Scientist: The target is an RNase H type-1 domain-containing protein, with this sequence: MNVTLMTDASHCPETGAGGFGFWCVSDRGKLAGGKPLQGKIKDSYEAEMKAVANALNIGIRAGLISSGDKVLIQLDNTGVIQCIKKKCKPRNDVKHVLDYIFEYARDFLIELECRHVKGHSKKTESRYSSNKHCDRIAKQNMRLARKELGAAA

The starting minibinder is: MSLVERVKDILVKYRSGGVGNVEEFRREARELVREEGPSDLSEEEIEELIERVYRAYVEELLDRYEPKNI

The predicted pose of the binder on its target:
């Protein structure tokens, strides 16, 4: 089955706060969501890779992704895309995140594909509308993470 | 050993090959259910049983991945 998985992340460099949003759709249903990312995030590269790992986890657990599926991951980070395609080594501090992505694919018998999408498009096409929604969710969750980090301090 | 546990063992046997093993997993699981399961199961019910086992396996394994919200 073909599954669409759009992801986006937001990162506050000043605080290290991060958040992600996703949109997952298959013939089994559709789901939008996101969460604050845990701890302090170094940059958007880390945030985006964690967004993919978390979105896969959620989509698999929710039953939108199942064995034999081909998951088309759509994101605006060429470094993360190249890591998932096994064309570049991950930065050491996110290697464990990429390992989770590959373990999800292996252990749950799914195929991963990637497509680059521009995260700041003003296009009116349906897929770009969904990407704008992911961006809003990611920013909301980053702001929640920032509030949590400030409270813990 | 229950039918559910035996289907799960087939899944575990094949998971190391990833998506490349999905057809082998499905074929062997269907054969087992047809041979040793309730004789009145439709093909659709067989697929639903296999999917339910896969879902239980998913829940179990995802609960063991430590940083779920990394």

Colleague: All structures and binding effects here are model predictions, so experiments might show something different.

Scientist: If I introduce asparagine in place of the binder's Tyr54 and tryptophan in place of Leu62, does predicted binding go down?

Colleague: Yes, it drops sharply. Tyr54, in the third helix, lies against the target's Ser66, Ser67 and Phe108 and hydrogen-bonds to the backbone of the last two. Asparagine reaches only Ser67. Trp62 keeps leucine's contacts with target Arg61 and Phe108 but trades Tyr104 for Asn57 and Ile60, and the binder shifts. Either mutation could be responsible.

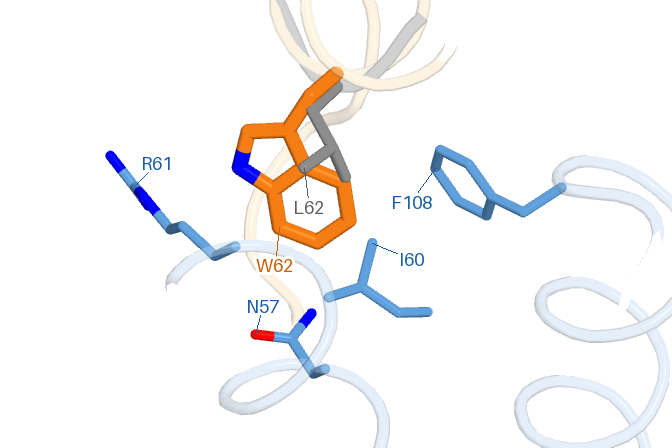
Tryptophan in place of Leu62 near target Asn57, Ile60, Arg61 and Phe108, with the old side chain gray, the new one orange and target residues blue. In every panel, a dashed line is a polar contact in that particular model; a bond that most other predictions lack is treated as absent in the text.

Scientist: Imagine a version that differs only by lysine in place of Glu51. How would its affinity compare?

Colleague: Predicted affinity is much lower. Glu51, also in the third helix, hydrogen-bonds to target Ser66, and with lysine the binder has no reliable placement. Lysine cannot accept a hydrogen bond from a serine hydroxyl as a carboxylate can, which may explain it.

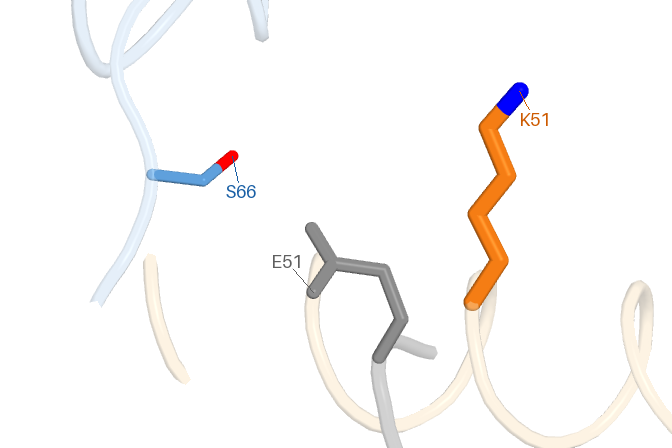
Lysine in place of Glu51, with target Ser66.

Scientist: What is the impact of aspartate in place of Glu51 together with leucine in place of Ile70?

Colleague: Computed binding strength falls steeply, and the docking becomes uncertain. Aspartate keeps the charge but may be too short to reach target Ser66. Ile70, at the binder's tip, rests on target Val97 and Tyr100 while its backbone bonds to Asn54, and leucine's different branching might disturb that fit. The effects can't be separated.

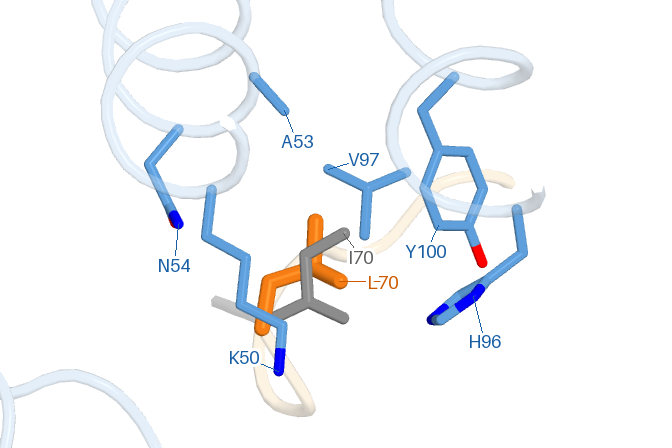
Leucine in place of Ile70, with target Asn54, Val97 and Tyr100.

Scientist: What happens in the variant with histidine in place of Arg55 and tyrosine in place of Val58?

Colleague: Predicted binding goes far down, with no dependable arrangement of the chains. Arg55, in the third helix, hydrogen-bonds to the target's Ser66 and the backbone of Ile60 and Ile65, while Val58 sits against Ile60 and Phe108. Histidine probably lacks the reach, and tyrosine may crowd valine's space.

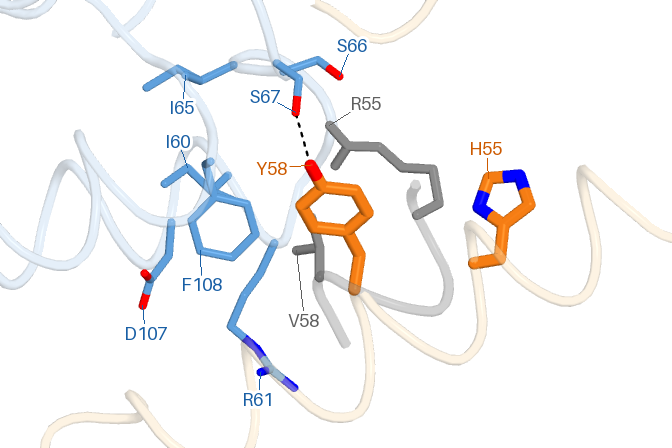
Histidine in place of Arg55 and tyrosine in place of Val58, with target Ile60, Ile65, Ser66 and Phe108.

Scientist: If I put glutamine in place of Arg15, does binding go down?

Colleague: Yes, the predicted drop is large, and the binder's position becomes unclear. Arg15, in the first helix, only grazes target Arg106, Asp107 and Leu109. Attraction to Asp107 could matter, but such light contacts don't explain the size of the loss.

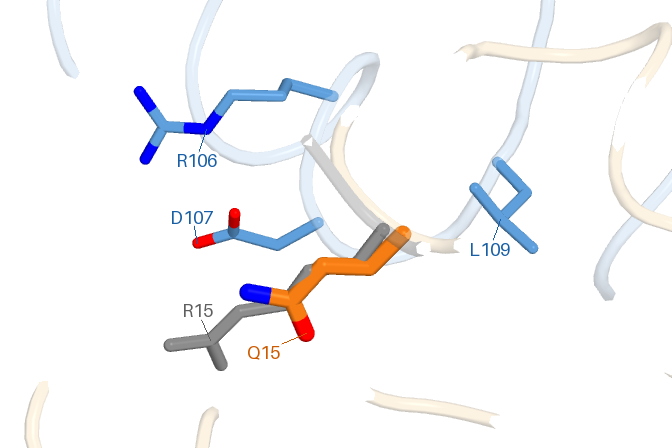
Glutamine in place of Arg15, with target Arg106, Asp107 and Leu109.

Scientist: Imagine glutamate in place of Ser16 and leucine in place of Val19. How would affinity compare?

Colleague: It is predicted to be far lower. Ser16 just brushes target Arg106, but Val19, in the second helix, nestles against Gly68, Leu109, Ile110 and Glu111. Neither replacement keeps steady contact, although the binder's Arg26 gains a hydrogen bond to target Ser67. Leucine may be too large for valine's site, though glutamate could contribute.

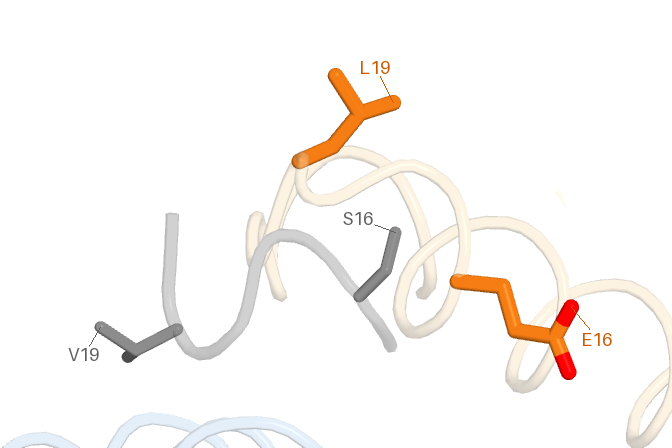
Glutamate in place of Ser16 and leucine in place of Val19, with no target residue close enough to draw.

Scientist: How do alanine in place of Val22 and glutamine in place of Arg55 affect binding strength?

Colleague: It decreases in the prediction. Val22, in the second helix, fits against target Ser67, Gly68 and Leu109, which alanine scarcely reaches. Gln55 loses arginine's hydrogen bonds. The binder's Phe25 picks up Leu109, and its Arg26 trades the backbone of Ser67 for hydrogen bonds to the Ser66 and Ser67 side chains, apparently without making up the loss.

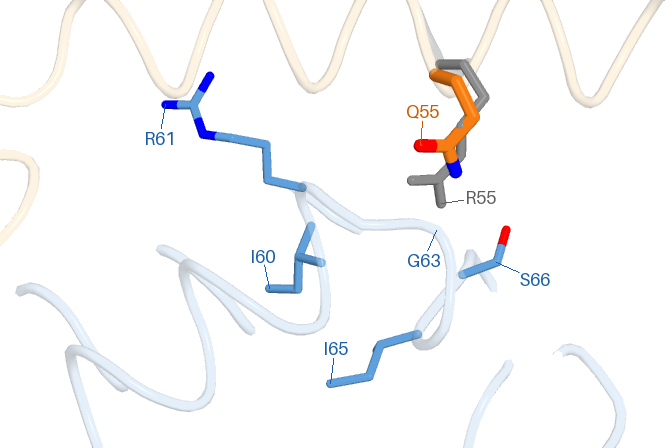
Glutamine in place of Arg55, with target Ile60, Arg61, Gly63, Ile65 and Ser66.

Scientist: What happens with tryptophan in place of Arg55?

Colleague: Modelled binding falls heavily, and no trustworthy complex emerges. A rigid indole with a lone donor probably can't reproduce arginine's spread of hydrogen bonds to target Ile60, Ile65 and Ser66.

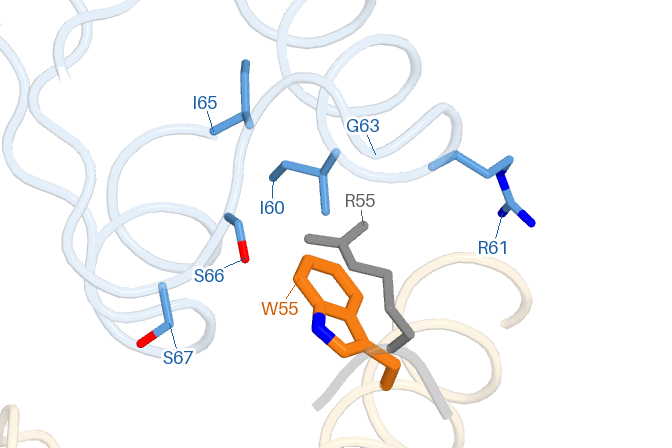
Tryptophan in place of Arg55, with target Ile60, Ile65 and Ser66.

Scientist: If I introduce arginine in place of Leu11, does binding go down?

Colleague: Yes, it is expected to drop a long way. Leu11, in the first helix, meets target Leu109, and with arginine the binder finds no convincing position. A charge is probably unwelcome in that hydrophobic contact.

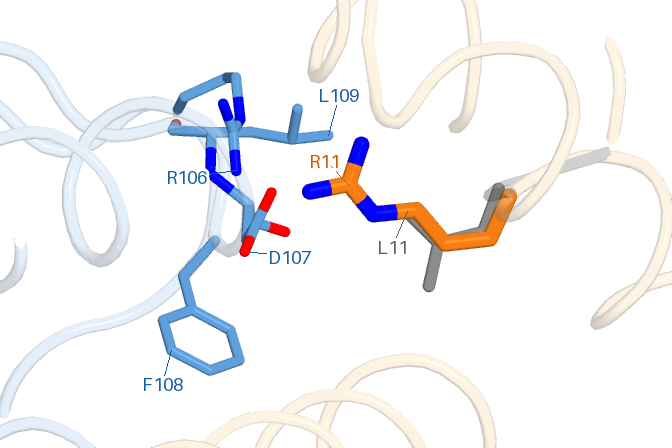
Arginine in place of Leu11, with target Arg106, Asp107, Phe108 and Leu109.

Scientist: Imagine only leucine in place of Val22. How would affinity compare?

Colleague: Computed affinity is much lower, and the placement is unreliable. Both side chains are hydrophobic, so shape is the likely issue: the space beside target Ser67, Gly68 and Leu109 may be too tight for leucine.

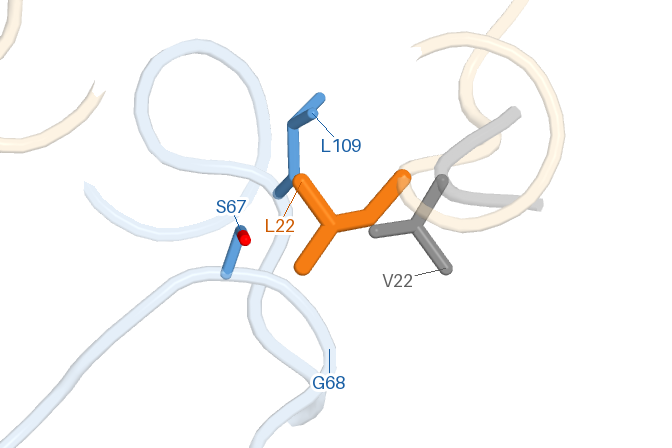
Leucine in place of Val22, with target Ser67, Gly68 and Leu109.

Scientist: What does arginine in place of Glu51 do to binding strength?

Colleague: It decreases greatly in the model, leaving the docking unresolved. Like lysine, arginine replaces the acceptor facing target Ser66 with a positive donor. Taken with the aspartate variant, this suggests that glutamate's charge, and perhaps its length, suits the site.

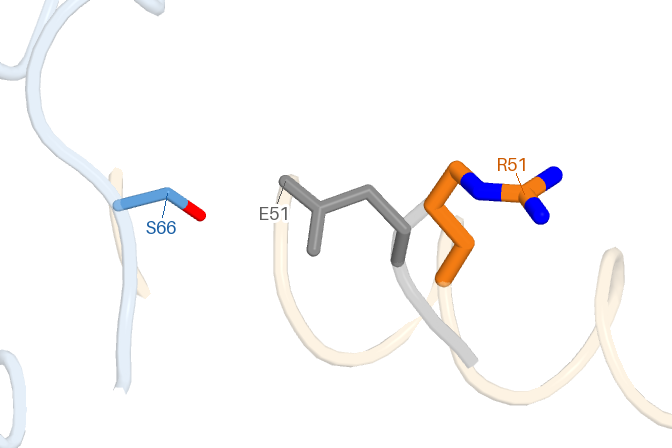
Arginine in place of Glu51, with target Ser66.

Scientist: What happens with glutamine in place of Arg55 on its own?

Colleague: Predicted binding goes far down, with no settled placement. Glutamine is polar but shorter and neutral, so it probably can't bridge target Ile60, Ile65 and Ser66. The loss is milder when Ala22 accompanies it, possibly because the smaller residue lets the binder resettle.

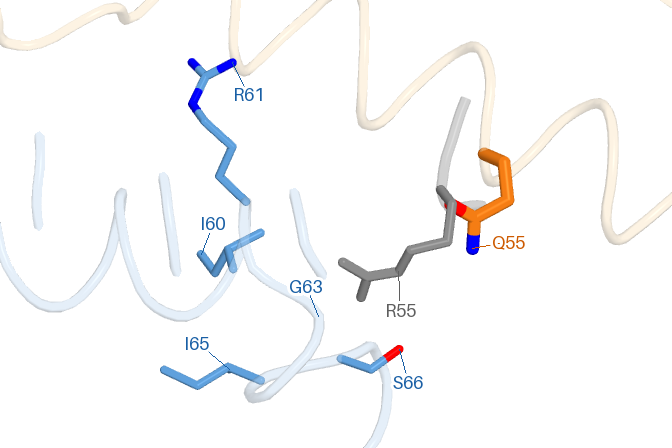
Glutamine alone in place of Arg55, with target Ile60, Ile65 and Ser66.

Scientist: If I introduce glutamate in place of Arg55 and aspartate in place of Pro67, does binding go down?

Colleague: Yes, the computed loss is severe and the binding mode uncertain. A carboxylate can't donate hydrogen bonds to the backbone carbonyls of target Ile60 and Ile65. Pro67, in the binder's tail, only skims target Tyr100, so position 55 is the likelier cause, though it isn't isolated here.

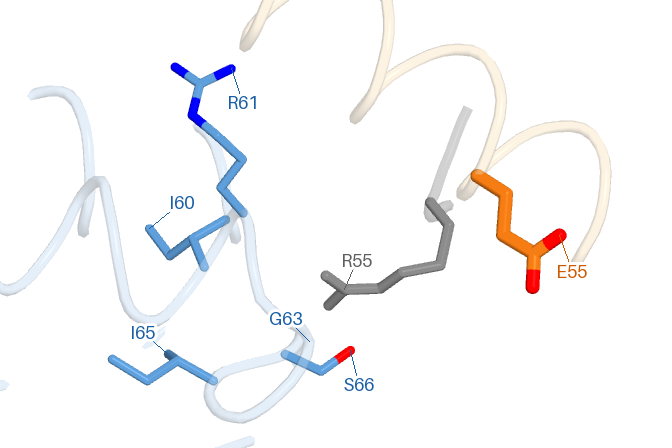
Glutamate in place of Arg55, with target Ile60, Ile65 and Ser66.

Scientist: Imagine glutamine in place of Ser16 and glutamate in place of Leu61. How would affinity compare?

Colleague: Predicted affinity is higher, and this becomes the working design. Gln16 brushes target Arg106 just as serine does. Leu61, in the third helix, lies against target Asp107 and Phe108, and glutamate keeps only Phe108, presumably through its carbon chain. The contacts don't explain the gain, and neither mutation can claim it alone.

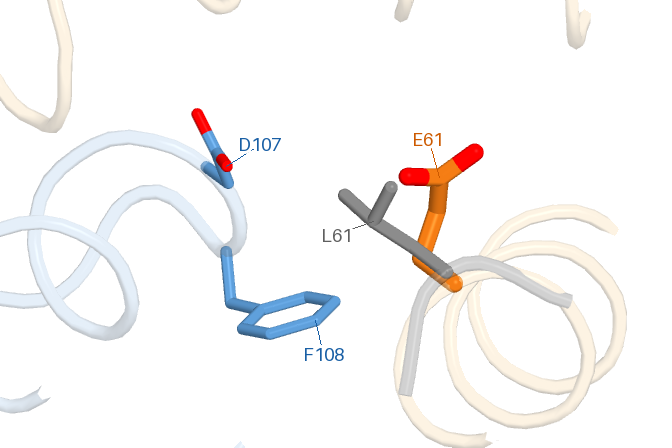
Glutamate in place of Leu61, with target Asp107 and Phe108.

Scientist: On that working design, what is the impact of tyrosine in place of Arg26?

Colleague: Predicted binding strength decreases. Arg26, in the second helix, hydrogen-bonds to the backbone of target Ser67. Tyrosine leans on that serine and bonds to its side chain instead. The backbone bond, from a charged donor, seems to be worth more, so Arg26 stays.

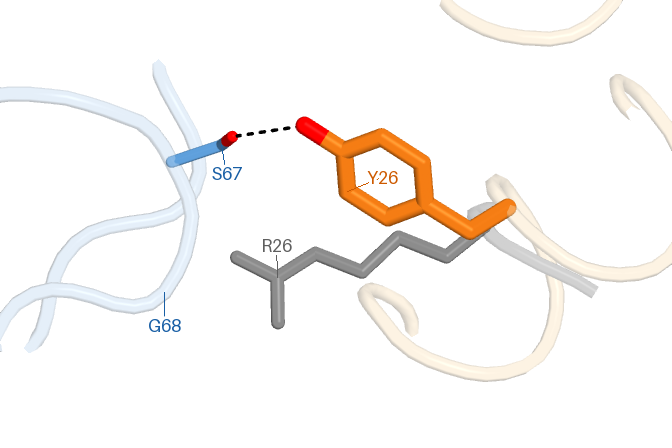
Tyrosine in place of Arg26, with target Ser67 and Gly68.

Scientist: What happens in the variant with alanine in place of Tyr65?

Colleague: Predicted binding goes up, and Ala65 joins the working design. Tyr65, at the start of the tail, lies against target Tyr100, Glu103 and Tyr104 and hydrogen-bonds to Asp107. Alanine makes no lasting contact, and the binder's Leu62 loses target Ile60. However, the backbone of binder Lys68 now bonds to Tyr100, while Ile70 pairs backbone to backbone with target Gln38 and rests on Asn54. Removing the ring may let the tail settle better.

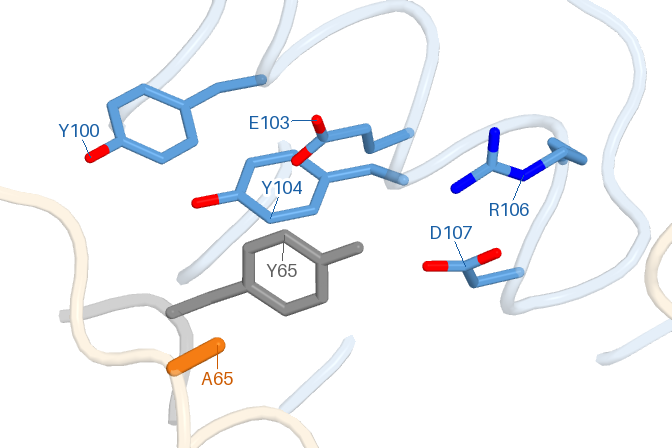
Alanine in place of Tyr65, with target Tyr100, Glu103, Tyr104 and Asp107.

Scientist: If I now introduce isoleucine in place of Tyr54, does binding go down?

Colleague: Yes, it is predicted to drop sharply, with no credible docking. Isoleucine is hydrophobic but has neither the flat ring nor the hydroxyl that bonds to the backbone of target Ser67 and Phe108. Hydrophobicity alone appears insufficient.

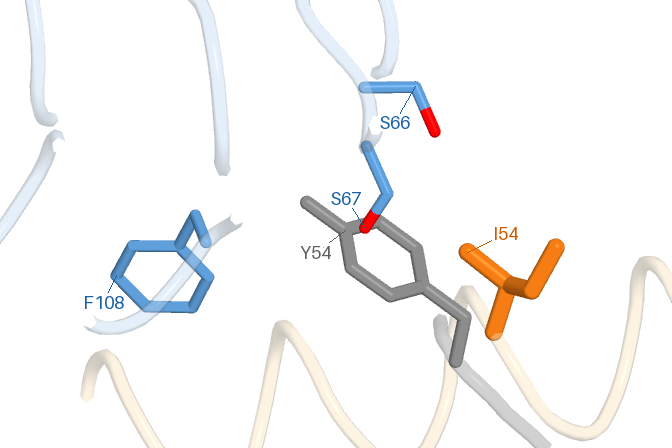
Isoleucine in place of Tyr54, with target Ser66, Ser67 and Phe108.

Scientist: Imagine glutamine in place of Tyr54 and aspartate in place of Leu62. How would affinity compare?

Colleague: Modelled affinity is far below the working design's, and the placement is doubtful. Glutamine can hydrogen-bond but lacks tyrosine's ring. Aspartate might pair with target Arg61, yet gives up leucine's hydrophobic surface against Tyr104 and Phe108. Either loss could account for it.

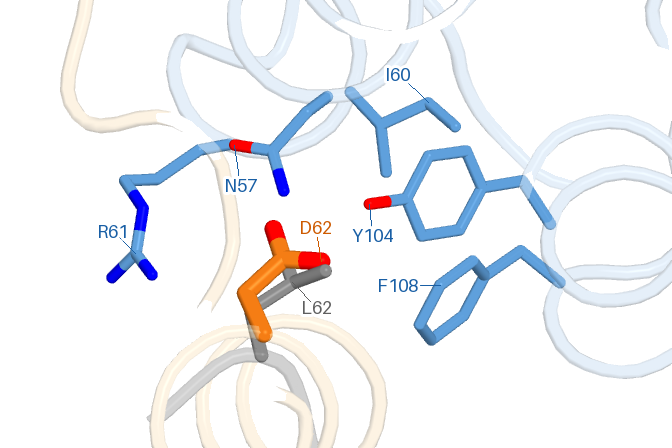
Aspartate in place of Leu62, with target Arg61, Tyr104 and Phe108.

Scientist: How does serine in place of Ile70 affect binding strength?

Colleague: It decreases markedly in the prediction. Ile70 rests on target Asn54 and Tyr100 with its backbone bonded to Gln38, whereas serine hardly reaches Asn54. The backbones of binder Lys68 and Asn69 also lose their bonds to target Tyr100 and Lys50, respectively. Isoleucine's side chain seems to anchor the tail so those bonds can form.

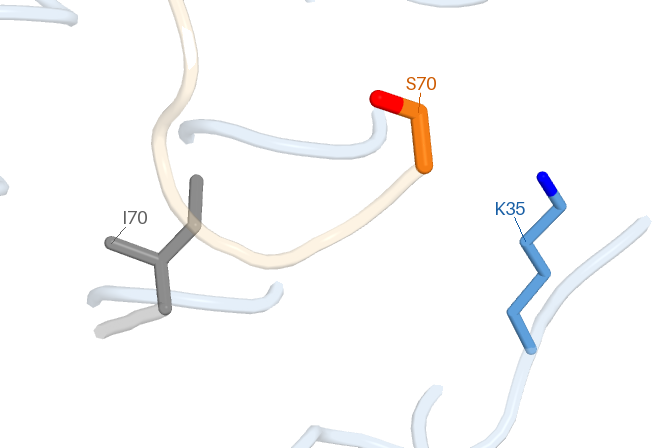
Serine in place of Ile70, with target Lys35.

Scientist: Which design comes out best overall?

Colleague: The one with glutamine in place of Ser16, glutamate in place of Leu61 and alanine in place of Tyr65. It is predicted to bind far better than the start, with a confidently modelled interface.

Its sequence is: MSLVERVKDILVKYRQGGVGNVEEFRREARELVREEGPSDLSEEEIEELIERVYRAYVEEELDRAEPKNI

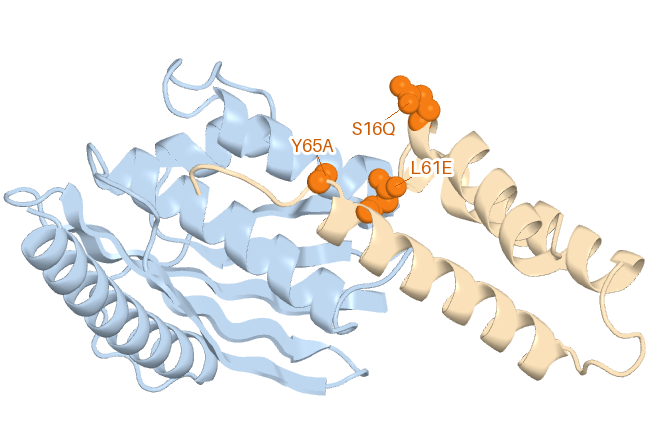
The final complex, with the target pale blue, the binder pale orange and side chains that differ from the start as orange spheres.

Scientist: So what does this target want from a binder?

Colleague: The predictions favor hydrophobic side chains of the right size around the target's Leu109 and Phe108: leucine at binder position 11, valine at 22, and probably valine at 19 and 58 and leucine at 62. The target's loop around Ser66 and Ser67 and its nearby backbone call for well-placed hydrogen bonds from Arg26, Glu51, Tyr54 and Arg55. Arg15 is favored near target Asp107. In the tail, they favor alanine at 65 and isoleucine at 70, against target Asn54 and Tyr100. Glutamine at 16 and glutamate at 61 are supported only as a pair.

They argue against enlarging the valines, putting charge at 11 or positive charge at 51, replacing Tyr54 or Arg55, and placing a small polar residue at 70.